Interviewer: The target is an antibiotic biosynthesis monooxygenase from Pseudomonadota: MTIGVVAKLKIKAGHEKEFETVFGELQAAVRANEPGTKQYDLFRSKTDPQTYVVMEQYADAAALDAHRKMPHMAATGPKLMPLLDGAPVIEASDKIS

The starting nanobody, numbered sequentially like the target, is: EVQLVESGGGTVQPGGSLRLSCEVSGTGFTPLYMGWDRQAPGKQRELVATIFDNGDTIYADSVKGRFAISRDKDKNTVYLEMNNLKPEDTAVYYCDVFAVNLPRGYEGFSWGQGTQVTVSS

Predicted complex (target, then binder):
């Protein structure tokens, strides 16, 4: 069952470009190394320039587990988390159609 | 830093049930999701179940319908109810948490020491 994940992130004011750069490096690594990750895209809120949404799709629970454990995920965490203005809000769902 | 203490492992016969508990402690951390991994002898560690802060759950296909994950936010405790246990479920079960610690700027994944579950006649 394909799993959708939506992560909503608020970024510290003035750090939006740095966040986009760090995320772009992560995104490139995900796309190059994770065949089970079907979507890994960054969106910015149309009304709050500090708010971003990551839209993710995984082929199954094993693909999500593999994503979480990739070396590029561990390498990016220390760069990404200091840029956050508050904890991310993460929701998971099953793909129905 | 975050500390995780698992309990509730043991030996049961096929078809039996167990309830694992994991108490998560630390200061300044905000958990985003919590869960259970397992590692059988000679096998790679695998996801068993994850529960997100909003209550959403994900299960490995091999345990769907038999295992149920839940949490008590007030106690920072995550549980795994394991029913209709099979020999294939024999493994060390690890509690995990993914968290942020915004005062310190990071946190990430943490795992406990593990608790043994053995299913044998």
């Amino acid at each position: 069952m394909t799993i959708g994940v939506v992560a909503k992130l608020k970024i510290k004011a003035g750090h939006e470009k740095e966040f986009e750069t760090v995320f772009g490096e992560l995104q490139a690594a995900v796309r190059a190394n994770e065949p089970g990750t079907k979507q890994y895209d960054l969106f910015r809120s149309k009304t709050d320039p500090q708010t971003y949404v990551v839209m993710e799709q995984y082929a199954d629970a094993a693909a999500l587990d593999a994503h979480r454990k990739m070396p590029h995920m561990a390498a990016t965490g220390p760069k990404l988390m200091p840029l956050l203005d508050g904890a991310p809000v993460i929701e998971a769902s099953d793909k129905i159609s | 830093e975050v500390q995780l203490v698992e309990s509730g492992g043991g030996t049961v016969q096929p078809g039996g049930s167990l309830r694992l508990s994991c108490e998560v402690s630390g200061t300044g951390f905000t958990p985003l999701y919590m869960g259970w991994d397992r590692q059988a002898p000679g096998k790679q560690r695998e996801l068993v179940a994850t529960i997100f802060d909003n209550g959403d759950t994900i299960y490995a296909d091999s345990v769907k319908g038999r295992f149920a994950i839940s949490r008590d936010k007030d106690k920072n405790t995550v549980y795994l109810e394991m029913n209709n246990l099979k020999p294939e479920d024999t493994a060390v079960y690890y509690c995990d948490v993914f968290a942020v610690n915004l005062p310190r700027g990071y946190e990430g994944f943490s795992w406990g020491q593990g608790t043994q579950v053995t299913v044998s006649s």

Designer: Every structure and binding effect here is predicted by computation, not measured in a laboratory.

Interviewer: Binder L102, in CDR3, rests against target G86. Is L102Q an upgrade?

Designer: No, a predicted downgrade. Glutamine still reaches G86, but its polar amide probably suits this nonpolar patch less well.

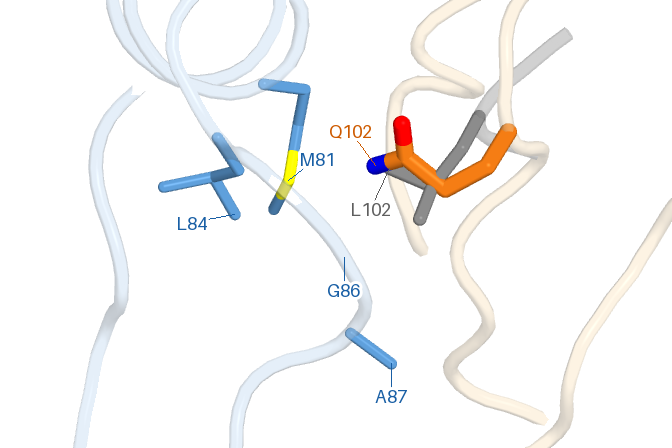
L102Q beside target M81, L84, G86 and A87, with the old side chain gray, the new one orange and target residues blue. Here and below, any dashes link polar atoms that lie close in one sampled model; the description keeps to bonds found in a majority of the models.

Interviewer: In CDR1, Y33 touches target R68. How's binding affected by Y33I?

Designer: It isn't, really, in the prediction. Isoleucine meets target I90 instead, while binder D37 loses its salt bridge to target K69 and other contacts form. Gains and losses may cancel.

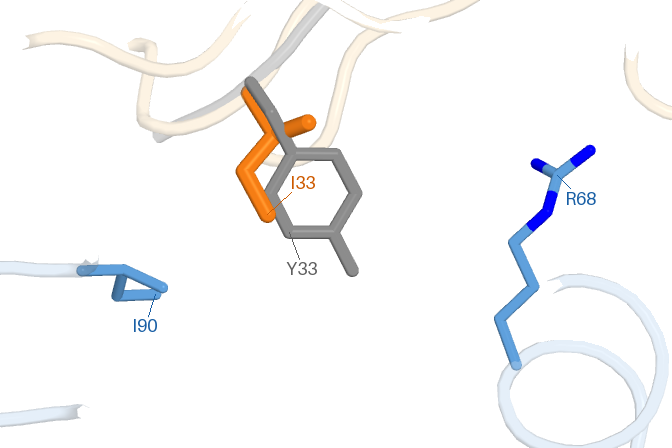
Y33I with target R68 and I90.

Interviewer: G105 in CDR3 grazes target M81 and P82. Can I order G105Y without worrying about losing binding?

Designer: No, predicted binding drops sharply. The variant has no reliable docked arrangement, so contacts can't tell us why.

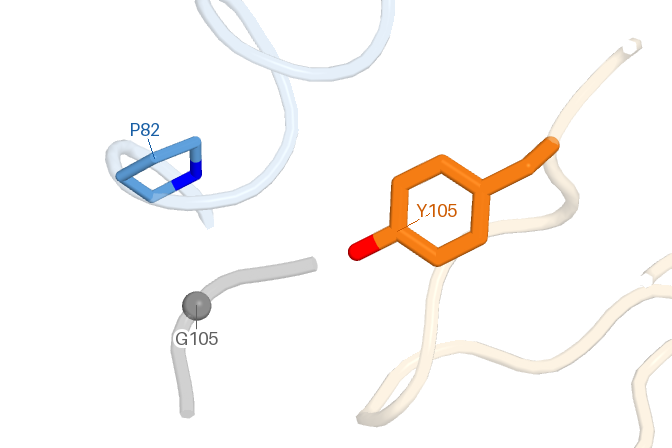
G105Y laid onto the earlier pose, near target P82.

Interviewer: E107, also in CDR3, has no lasting target contact. Does E107W bind more strongly than the current lead?

Designer: Yes, stronger binding is predicted, and we keep the swap. Tryptophan lies against target M73, G77, L80 and M81 and hydrogen-bonds to M73's backbone. Binder L102 gains target M81 and L84, while binder Y106 withdraws. A large ring probably covers this greasy helical surface better than glutamate can.

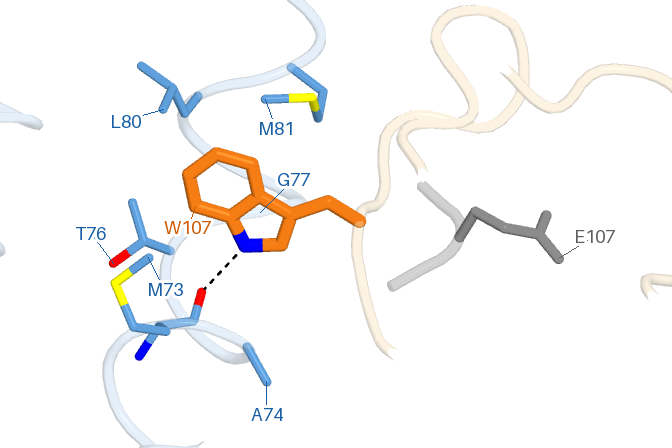
E107W with target M73, G77, L80 and M81, the old binder laid onto the new pose.

Interviewer: In CDR2, I58 contacts target I3, A61 and A92. Is I58V an upgrade?

Designer: Yes, a predicted upgrade, so it joins E107W. Valine keeps I3 and A61 and trades A92 for target L64. Being shorter but still hydrophobic, it may settle more easily between strand and helix.

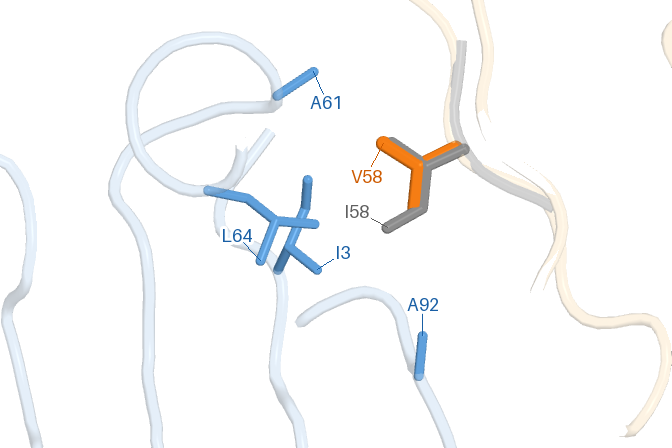
I58V among target I3, A61, L64 and A92.

Interviewer: D56 in CDR2 touches target A92 and hydrogen-bonds to its backbone. What does D56V do to binding?

Designer: The predicted effect is negative. Valine still touches A92 but cannot make that hydrogen bond, the likely cost. Binder V58 also loses target L64.

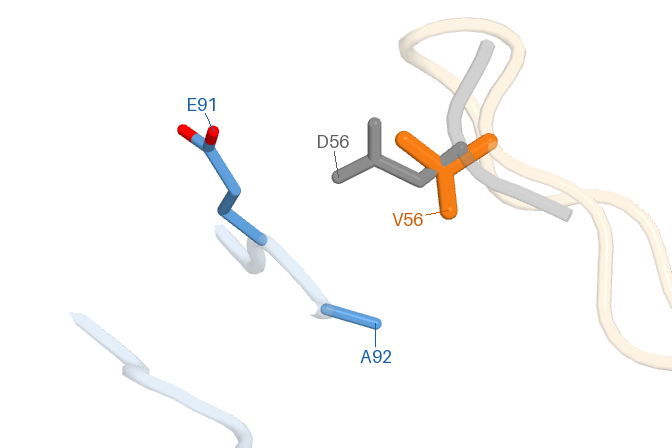
D56V beside target E91 and A92.

Interviewer: CDR1's L32 sits against target P88 and I90. Can I order L32F without risking binding?

Designer: No, expect a large drop. Phenylalanine keeps both partners, but binder Y33 loses target I90, binder V100 loses target P88, and W107's hydrogen bond disappears. The ring may be too bulky, pushing neighboring loops out of position.

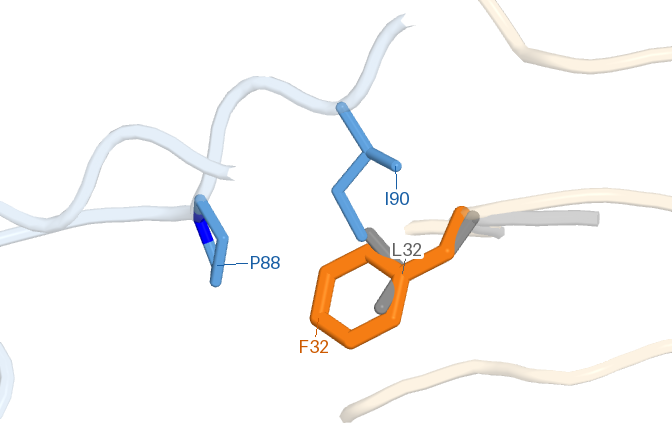
L32F with target P88 and I90.

Interviewer: G105 now skims target G77, P78 and M81. Does G105R bring stronger binding than the current lead?

Designer: No, predicted binding roughly matches it. Arginine reaches target P82, apparently too peripheral a contact to matter.

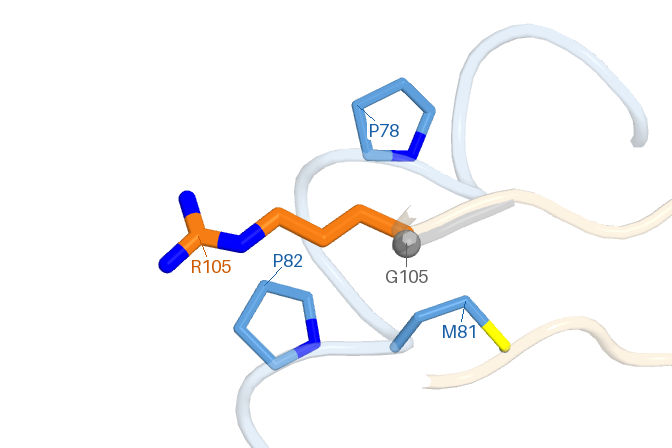
G105R near target P78, M81 and P82.

Interviewer: Next door, Y106 only brushes target G77 and M81. Is Y106H an upgrade?

Designer: No, more of a sidegrade in the model. Histidine brushes the same residues. With W107 occupying that surface, this position probably contributes little.

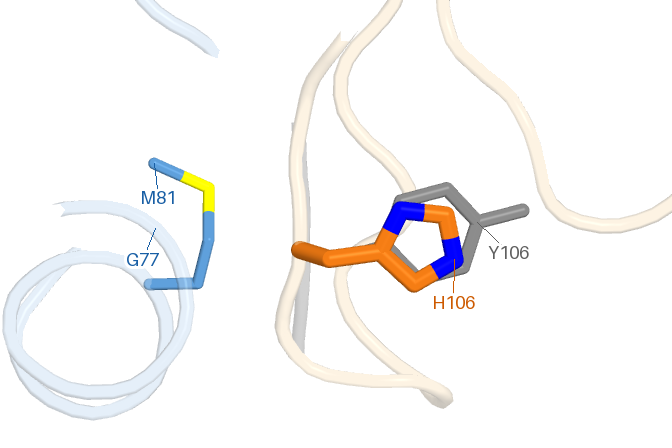
Y106H near target G77 and M81.

Interviewer: F98 in CDR3 makes only glancing contact with target R68. How does F98A affect binding?

Designer: Negatively, and by a large predicted margin. Alanine has no stable target contact, binder Y33 loses target I90, binder L102 loses target M81, and W107 loses its hydrogen bond. That suggests the ring braces the binding loops, a job its light target contact hides.

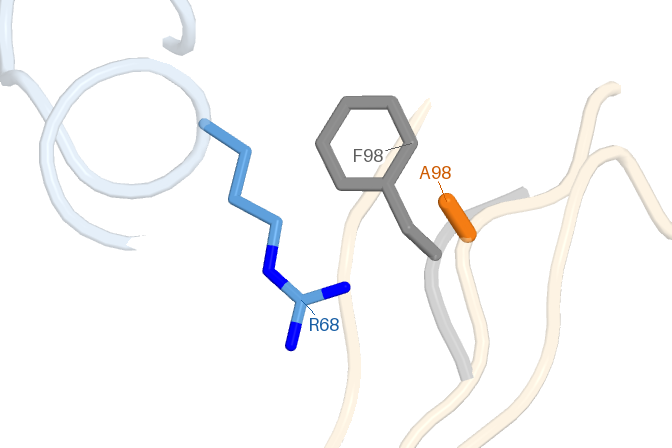
F98A with target R68.

Interviewer: CDR3's F109 leans on target R68 and K69. Can I order F109R and count on keeping binding?

Designer: No, binding likely falls steeply. Arginine puts positive charge beside R68, and binder D37 switches its salt bridge from K69 to R68 amid other shifts. Repulsion probably replaces the ring's fit against the hydrocarbon stems of those side chains.

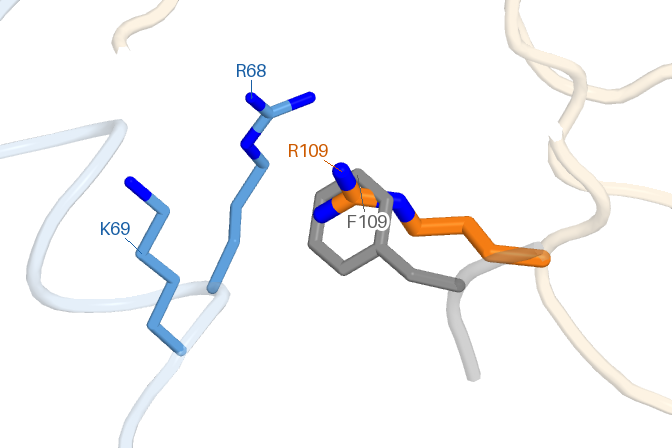
F109R facing target R68 and K69.

Interviewer: F52 in CDR2 touches target I90 and A92. Does F52T give stronger binding than the current lead?

Designer: Yes, stronger modelled binding, and it joins E107W+I58V. Threonine keeps I90 and gives up A92. Binder F98 settles against target R68, while W107 loses target G77. Removing bulk may improve the seating, though the contacts don't establish that.

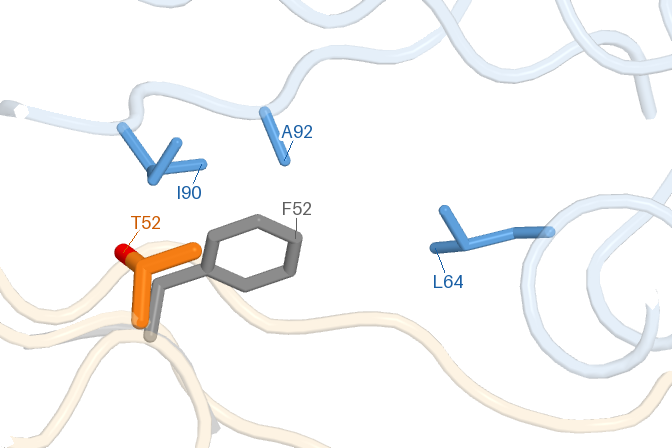
F52T with target L64, I90 and A92.

Interviewer: G105 still hovers by target G77, P78 and M81. Is G105L an upgrade?

Designer: No, a predicted sidegrade. Leucine rests on target M81 and P82, but extra hydrophobic contact at this edge seems to buy nothing.

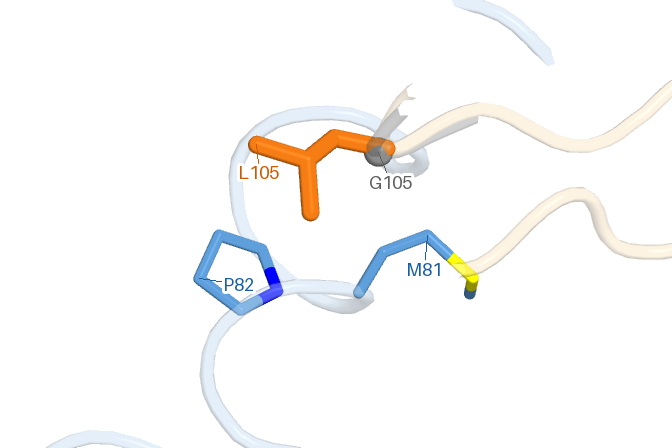
G105L beside target M81 and P82.

Interviewer: N54 in CDR2 grazes target I90 and E91. How's binding affected by N54G?

Designer: Hardly at all, by the prediction. Glycine makes no lasting contact, so the asparagine was probably adding little.

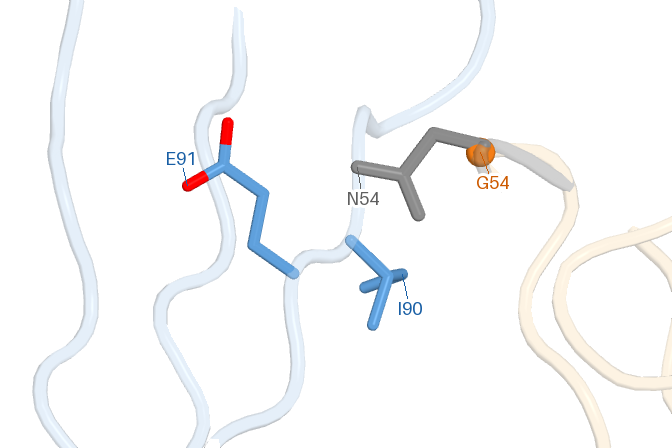
N54G near target I90 and E91.

Interviewer: V100 in CDR3 nestles against target M81, A87 and P88. Can I order V100D without fear of losing binding?

Designer: No, predicted binding is far weaker, with no trustworthy pose to inspect. Plausibly, burying a charge among those nonpolar residues costs too much.

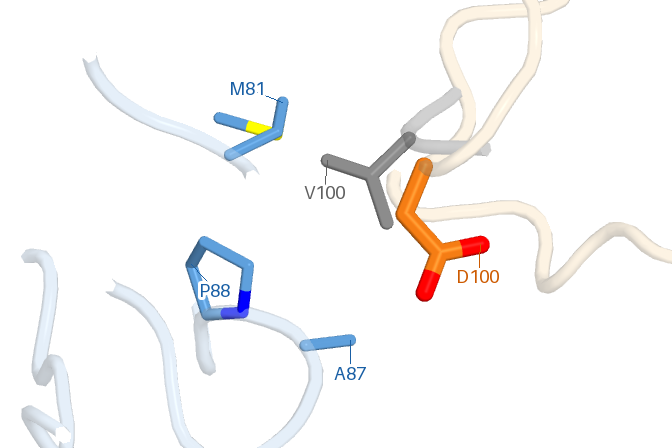
V100D laid onto the earlier pose, among target M81, A87 and P88.

Interviewer: Back to G105 and its faint contact with target G77, P78 and M81. Does G105F bind more strongly than the current lead?

Designer: No, computed binding is about level. Phenylalanine touches target M81 and P82, as leucine does. Bulk alone therefore can't explain G105Y. Tyrosine's hydroxyl or the earlier background might, but nothing separates those possibilities.

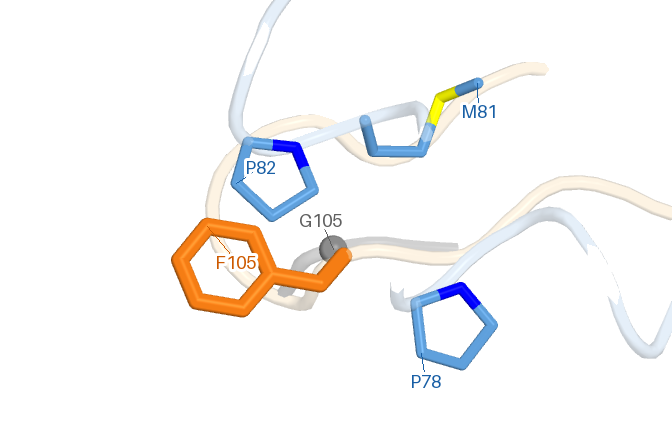
G105F near target P78, M81 and P82.

Interviewer: Y33 now contacts target L64, R68 and I90. Is Y33N an upgrade?

Designer: No, a large predicted downgrade, and no convincing complex emerges. Since isoleucine is tolerated in the starting design, this position probably needs hydrophobic bulk, which asparagine lacks.

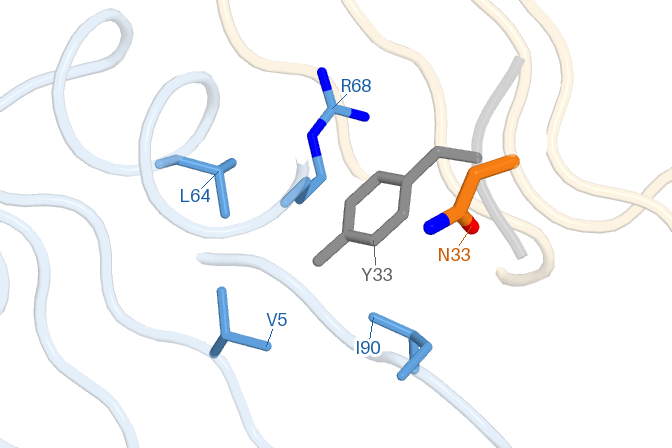
Y33N laid onto the earlier pose, with target V5, L64, R68 and I90.

Interviewer: Which design comes out best?

Designer: F52T+I58V+E107W, with a confidently modelled interface and predicted binding far better than the start: EVQLVESGGGTVQPGGSLRLSCEVSGTGFTPLYMGWDRQAPGKQRELVATITDNGDTVYADSVKGRFAISRDKDKNTVYLEMNNLKPEDTAVYYCDVFAVNLPRGYWGFSWGQGTQVTVSS

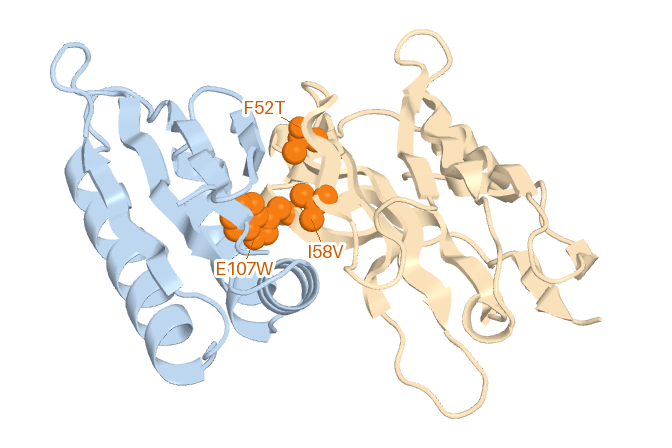
The final complex, with the target pale blue, the binder pale orange and the changed side chains as orange spheres.

Interviewer: What does this target want from a binder?

Designer: The predictions favor well-fitted hydrophobic contact, anchored by backbone hydrogen bonds. In CDR3, that means tryptophan at 107 against target M73, L80 and M81, with nonpolar V100 and L102 covering the surface from target M81 to P88. They also favor aromatic F98 and F109 near target R68.

In CDR1, they favor leucine at 32 and hydrophobic bulk at 33, both meeting target I90. In CDR2, they favor smaller side chains, threonine at 52 and valine at 58, with D56 bonding to target A92's backbone.

They argue against charge at binder position 100, arginine at 109, polar amides at 33 or 102, phenylalanine at 32, and removing F98's ring or D56's hydrogen bond. The swaps tried at binder positions 54, 105 and 106 bring no predicted gain, and tyrosine at 105 warrants caution.